# Mutating a minibinder against prefoldin subunit 6

The target is prefoldin subunit 6 (KE2 family) from Ceraceosorus.

Target sequence: MSKAAAAAAAASASTASSSSHMQQLERSLQKSSVEFQNLQAELEKAVDTRQTLAGQLNENESVLKEFDALPNKGAGAKVYKAMGPVLLQQDPAEAKSNVQKRIDFIQGDIRRAEMLLKELSEKGEKKKEELVRLQSQLQAAATGGPGEGADVEADGAGGI

Starting binder: MNYNVFKVEVGNFLIIMMVPDDASPETKEKIRDFLKSIKKYFEENPDVKVTIESIASFMRIFKIALAKNGLVPEIEIIVIERPQ

Structure prediction before any mutation:
């Protein structure tokens, strides 16, 4: 009782393990595919955010250009800011400084969006490589049943 | 805070509205329409002098209209009066 009985039990366990392994690979492939789709959606949103911020930067820079276009560094021009129900006269240099602070804030947001884009891109590439690997493993499991190894590509490209 | 910028020139004045980016599309459209209406009013009424007081009156009317719709966004308004 015998090496033959142990061999049969081992073969049976190997077959059951192979079928369970293939099911696990299919689940992993499905999960990773969904995650890749989600990363691509997040990337598209981050691209849209970056584009929106770039447009806002341009708009706010146009305001700064209006201050720079004032003759004599704003001498003779009057600048007003709305404070509740009234317009209060404001120093042109202070008003320009406030616009510059907004531009600086937007530039910071652009940098954060660019960092997120890089991160999502890197995650997307890693997930894409994982999908390729899982697909190869699934193909190998589907063709590498009990008769293993005889069925390799003629040009030696590697296993199924 | 990120802002969209809306500008209109009326006489020797430049009216600039900085609107939070998270303001609704409806609010942003109302701002566009309001600035167009100010420009149209002074074009249709050339006898009416463009003054800081008349601009202030339009700004108050606009803020009341926004508040009536429950919209009190943190809009920053700057007016530049250019020398002649």
């Amino acid at each position: 009782m015998s090496k033959a009985a142990a061999a049969a039990a081992a073969a049976s366990a190997s077959t059951a393990s192979s079928s369970s392994h293939m099911q696990q690979l299919e689940r992993s492939l499905q999960k990773s595919s969904v995650e890749f789709q989600n990363l691509q959606a997040e990337l598209e949103k981050a691209v849209d955010t970056r584009q929106t911020l770039a447009g806002q930067l341009n708009e706010n820079e146009s305001v700064l250009k209006e201050f720079d276009a004032l003759p004599n560094k704003g001498a003779g021009a009057k600048v007003y800011k709305a404070m509740g129900p009234v317009l209060l006269q404001q120093d042109p240099a202070e008003a320009k400084s406030n616009v510059q602070k907004r531009i600086d804030f937007i530039q910071g947001d652009i940098r954060r969006a660019e960092m997120l884009l890089k991160e999502l891109s890197e995650k997307g590439e890693k997930k894409k490589e994982e999908l390729v690997r899982l697909q190869s493993q699934l193909q190998a499991a589907a063709t590498g049943g009990p008769g293993e190894g005889a069925d390799v590509e003629a040009d030696g490209a590697g296993g199924i | 805070m990120n802002y969209n910028v809306f500008k209109v020139e009326v006489g020797n004045f430049l009216i600039i509205m900085m609107v939070p980016d998270d303001a609704s599309p409806e609010t942003k459209e109302k701002i566009r329409d309001f600035l167009k209406s100010i420009k149209k009013y002074f074009e249709e009424n050339p006898d009416v002098k463009v003054t800081i007081e008349s601009i202030a009156s339009f700004m108050r009317i606009f803020k009341i209209a926004l508040a009536k719709n429950g919209l009190v966004p943190e809009i920053e308004i700057i007016v530049i009066e250019r020398p002649q």

Every structure and binding change described here was predicted by computation, and none was observed experimentally.

## The binder's sheet and second helix

Round 1 changed K to M at position 7 and R to F at position 60. The binder's K7 had hydrogen-bonded to target S62 and formed a salt bridge with E66, while R60 lay against target P85. The pair was predicted to improve binding and became the template. M7 rested on S62 and F60 on P85. Nonpolar contact may have outweighed the lost polar bonds, though neither mutation was tried alone.

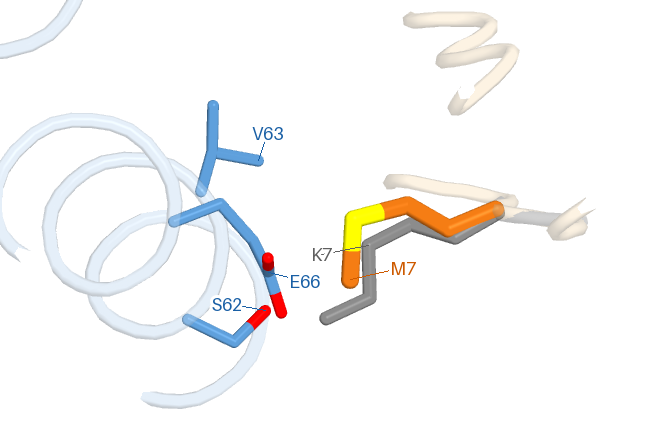
K to M at position 7 near target S62, V63 and E66, with the old side chain gray, the new one orange and target residues blue. These views use one predicted model apiece and draw its polar contacts as dashes; the text goes by what most predictions agree on, which may be fewer bonds.

Round 2 brought M to Q at position 18, which had leaned on target R102, and I to L at position 77, which paired backbones with target A82. The result was a predicted loss, so the template stayed. L77 kept the pairing and reached target L87, while Q18 hydrogen-bonded to R102. That bond may have been a poor trade for methionine's nonpolar contact.

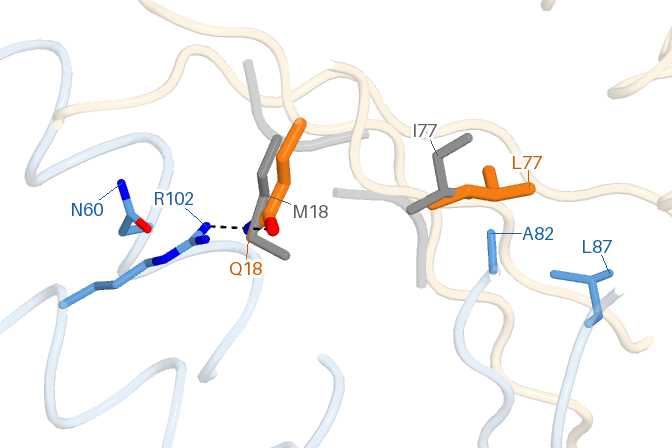
I to L at position 77 and M to Q at position 18, with target N60, A82, L87 and R102.

Round 3 combined N to Q at position 4, I to Y at position 55 and F to A at position 60. The old residues had, respectively, hydrogen-bonded to target E59, touched L87 and covered P85. Predicted binding fell sharply, and the set was discarded. Q4 only grazed the target, Y55 stayed on L87, and A60 made no lasting contact. Either lost interaction could have mattered, as could tyrosine's bulk.

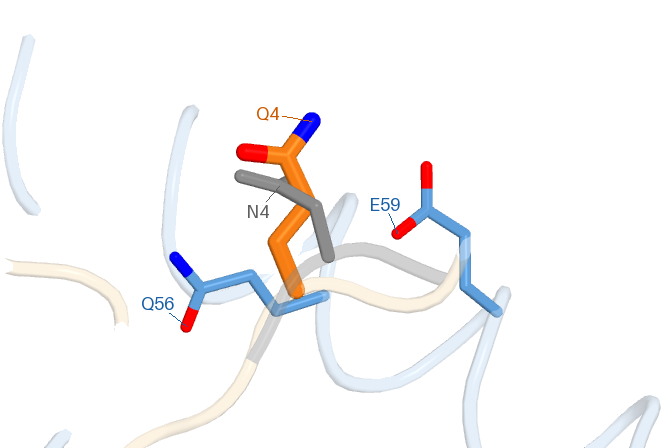
N to Q at position 4, beside target Q56 and E59.

In round 4, L to Y at position 14 came with I to Y at position 52. The leucine had lain on target E66, the isoleucine on Y80 and L87. This was a large predicted loss, and neither was kept. Both tyrosines retained those partners, and Y52 even bonded to L87's backbone, but the binder's Y3 and N4 lost hydrogen bonds. The bigger rings perhaps shifted the binder on the target.

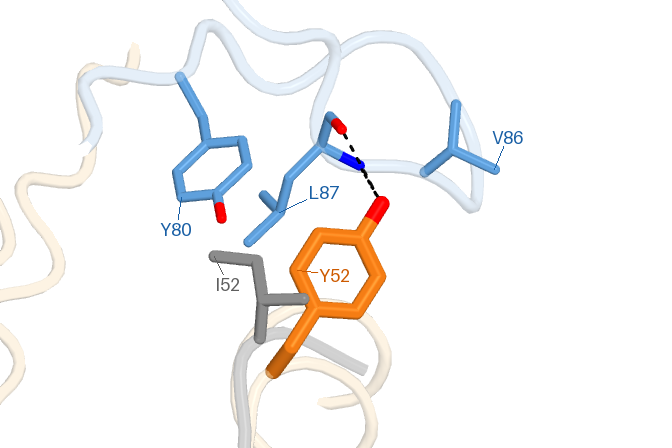
I to Y at position 52, with target Y80, V86 and L87.

Round 5 made M to W at position 18, next to target R102, and I to N at position 78, which had only brushed target V79 and Y80. A predicted gain made this the new template. W18 spread across target V63, V99 and R102 and hydrogen-bonded to N60, while N78 bonded to target Q90 and the backbone of Y80. Tryptophan plausibly suited the site by offering both a broad nonpolar face and a hydrogen-bond donor.

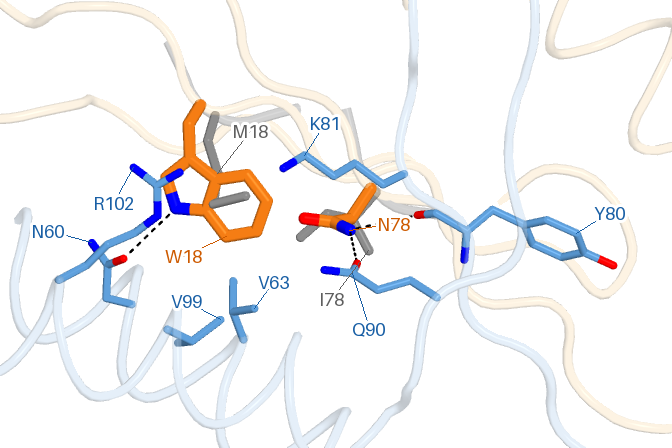
M to W at position 18 and I to N at position 78, among target N60, V63, Y80, K81, Q90, V99 and R102.

Round 6 tried D to S at position 21, a hydrogen-bond partner of target Q56, and A to L at position 56, which sat on target L87. Predicted binding was essentially unchanged, and the template stood. S21 hardly reached Q56, whereas L56 touched both V86 and L87. The effects may have cancelled, or both may have been small.

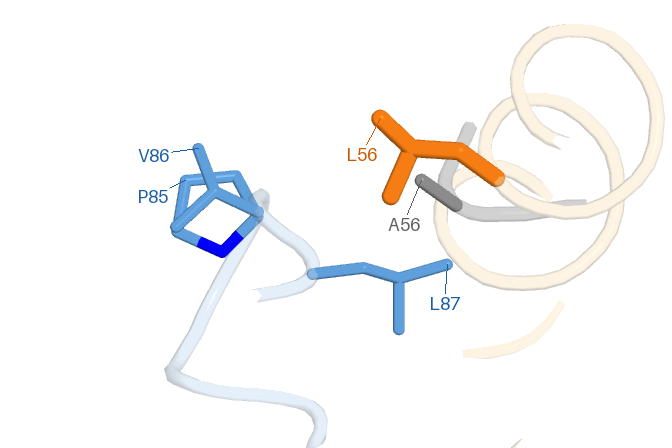
A to L at position 56, beside target P85, V86 and L87.

## Along the target's helices

Round 7 introduced N to H at position 2, E to H at position 9 and I to P at position 52. The binder's N2 had hydrogen-bonded to target D109, E9 had no stable partner, and I52 touched target Y80 and L87. Together they were predicted to improve binding and were carried forward. H2 kept the D109 bond and settled against target L53 and F105. H9 only skimmed target E66, and P52 retained just Y80. The ring at position 2 offered the clearest explanation, although removing an acid near E66 may also have helped.

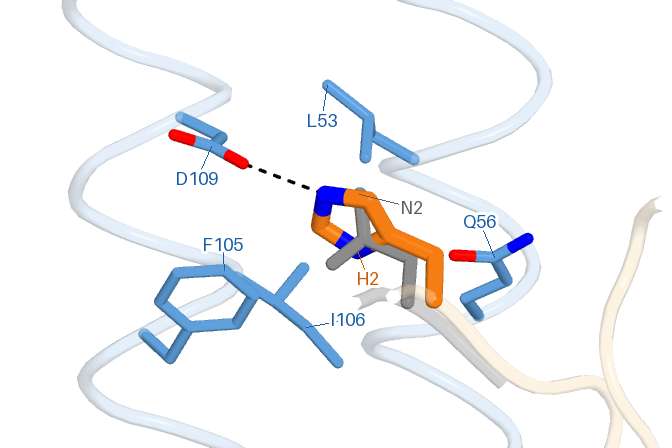
N to H at position 2, with target L53, Q56, F105, I106 and D109.

Round 8 changed M to E at position 1, L to M at position 14 and E to K at position 76. The old residues had, in turn, brushed target F105, rested on E66 and formed a salt bridge with R102. The trio was predicted to impair binding and was dropped. E1 touched F105 and M14 stayed on E66, but K76 put a positive charge beside R102. Repulsion was a likely cause, and the binder's H2 and W18 lost contacts too.

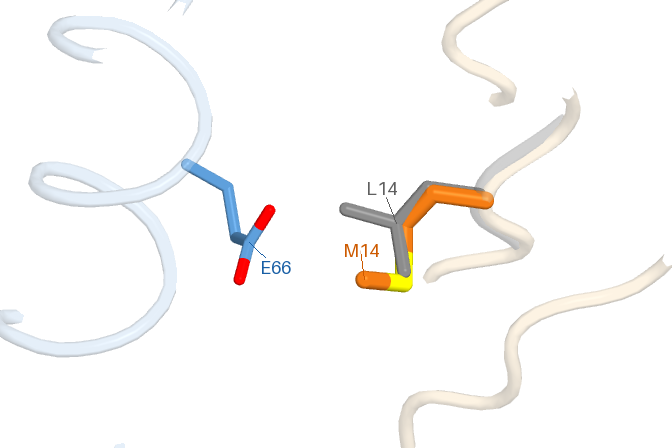
L to M at position 14, next to target E66.

Round 9 made I to V at position 55, A to D at position 56 and R to E at position 82. The binder's I55 had grazed target L87, A56 touched V86 and L87, and R82 lay on L70 while pairing with E66. A predicted loss left the template in place. V55 and D56 both met L87, and E82 faced the like charge of E66. One acid against a hydrophobic residue and another against an acid were both probably unfavorable.

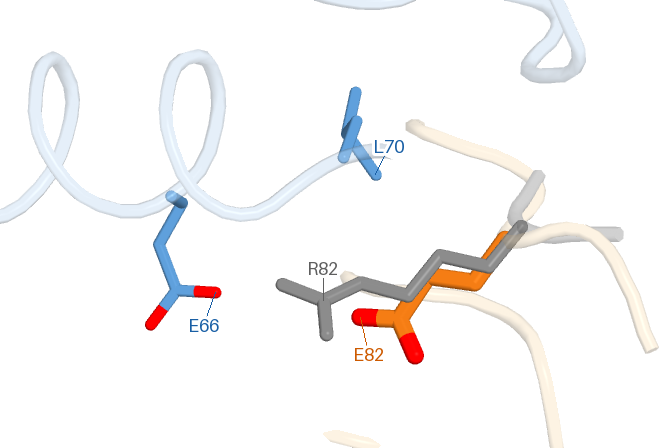
R to E at position 82, with target E66 and L70.

Round 10 paired H to T at position 2 with W to D at position 18. The histidine had engaged target L53, F105 and D109, and the tryptophan N60, V63, V99 and R102. The predicted loss was large, and the pair was rejected. T2 scarcely reached the target. D18 formed a salt bridge with R102, but the binder's E76 lost its own. A charge pair apparently could not replace the surface covered by the rings.

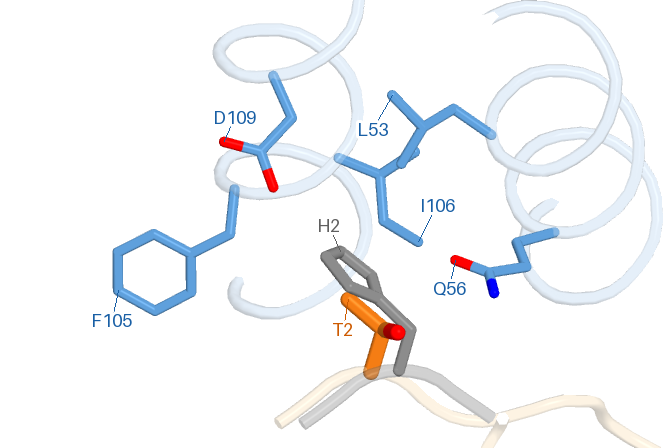
H to T at position 2, with target L53, Q56, F105, I106 and D109.

## The target's strands, loops and neighboring helices

Round 11 tested F to Y at position 60, over target G84 and P85, and N to S at position 78, which bonded to target Y80 and Q90. Predicted binding held about level, so the template remained. Y60 covered the same loop, while S78 lost both hydrogen bonds. This suggested that those bonds were dispensable and that W18 had supplied more of round 5's predicted gain.

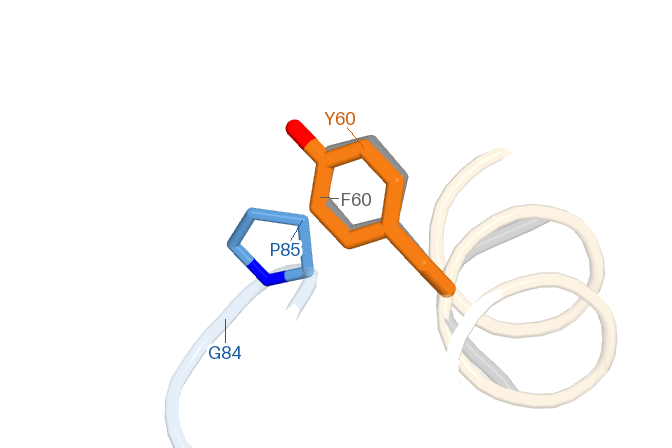
F to Y at position 60, beside target G84 and P85.

Round 12 brought V to R at position 5, whose backbone bonded to target E59, and I to P at position 16, which rested on target V63. The pair was predicted to impair binding severely and was set aside. R5 kept the backbone bond and reached V63, but P16 nearly lost touch, and the binder's M7 came away from S62 and V63. Proline lacks a backbone NH and may have distorted the binder's sheet.

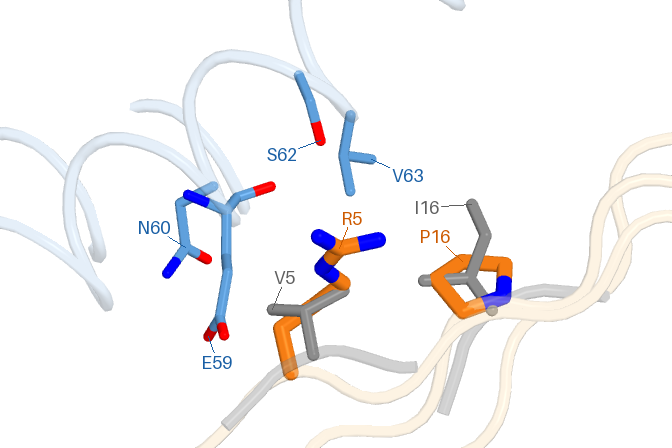
V to R at position 5 and I to P at position 16, with target E59, N60, S62 and V63.

Round 13 joined F to T at position 60, on the target's G84 and P85, with I to W at position 80, on its F67 and L70. No clear change in binding was predicted, and neither was adopted. T60 barely met P85, while W80 left L70 and spanned target V63, E66, F67 and V79. Its wider reach may have offset the missing phenylalanine, or position 60 may have mattered little.

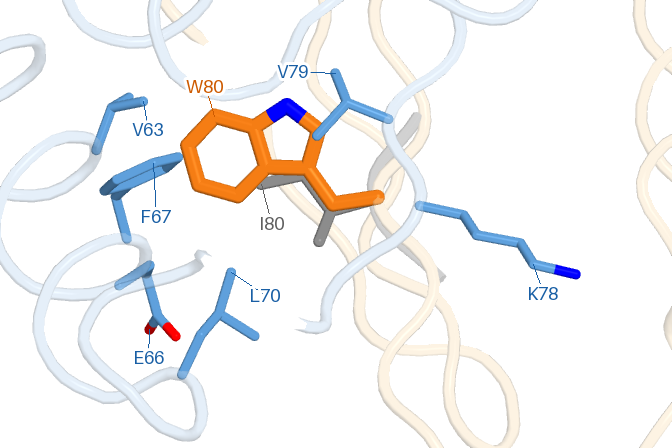
I to W at position 80, among target V63, E66, F67, L70, K78 and V79.

Round 14 made F to Y at position 60, E to Q at position 76 and P to V at position 83. The old residues had, respectively, covered target G84 and P85, formed a salt bridge with R102, and nestled against P71, G76 and A77. The prediction was roughly neutral, and the template was retained. Y60 kept its contacts, Q76 hydrogen-bonded to R102, and V83 paired backbones with G76. A neutral polar partner seemed sufficient for R102.

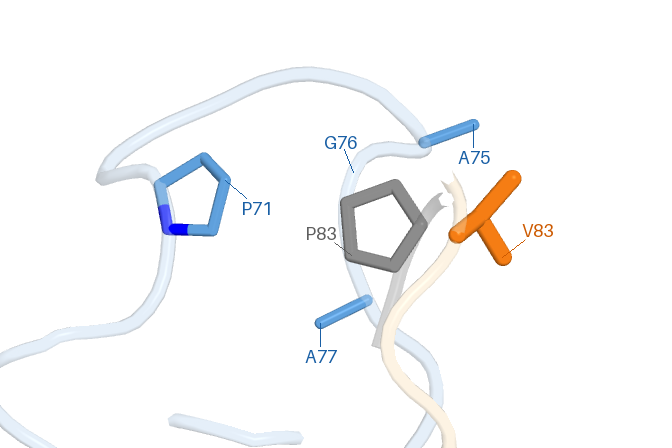
P to V at position 83, with target P71, A75, G76 and A77.

Round 15 changed Y to N at position 3, which had only skirted target Q56, E59 and R102, and F to I at position 60, on target G84 and P85. Predicted binding stayed about the same, as did the template. N3 was similarly peripheral, and I60 still touched P85. Neither position appeared to need a ring.

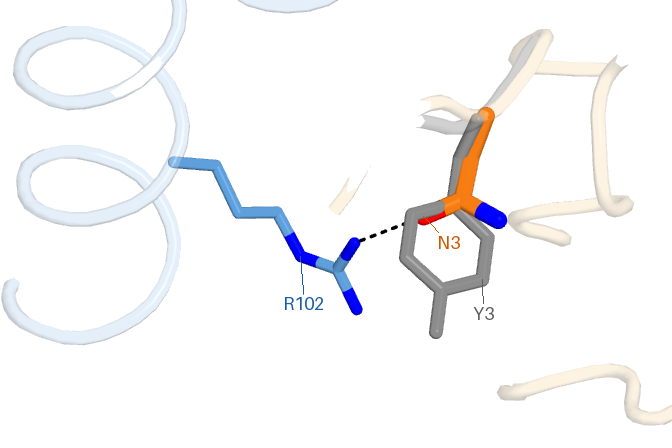
Y to N at position 3, near target R102.

## What the predictions favor

The best design was the template from round 7, carrying the mutations of rounds 1, 5 and 7. It had a confidently modelled interface and a large predicted gain over the start.

Final binder: MHYNVFMVHVGNFLIIMWVPDDASPETKEKIRDFLKSIKKYFEENPDVKVTPESIASFMFIFKIALAKNGLVPEIEINVIERPQ

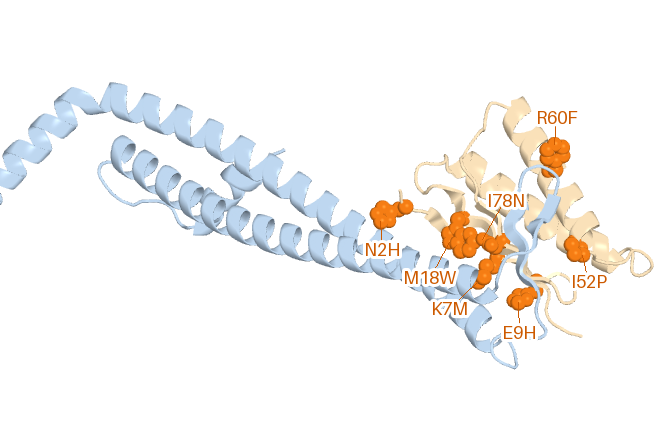
The whole final complex, with the target pale blue, the binder pale orange and side chains that differ from the start as orange spheres.

Against the target's helices, the predictions favored rings that could both cover surface and hydrogen-bond: binder H2 at L53, F105 and D109, and binder W18 at N60, V63, V99 and R102. Nonpolar binder residues M7, I16 and I80 covered target V63, F67 and L70. Binder positions 77, 79 and 81 paired backbones with target A82, Y80 and K78, while positions 52, 56 and 60 supplied nonpolar contact from the helix, with considerable latitude at 60.

The predictions also favored an acid or amide at binder position 76, facing target R102, and arginine at 82, facing target E66. Although mutations were always tested in groups, the predicted losses argued against like charges at those two sites, small polar replacements for H2 and W18, an acid beside target L87, tyrosines at binder positions 14, 52 and 55, and proline within the binder's second strand.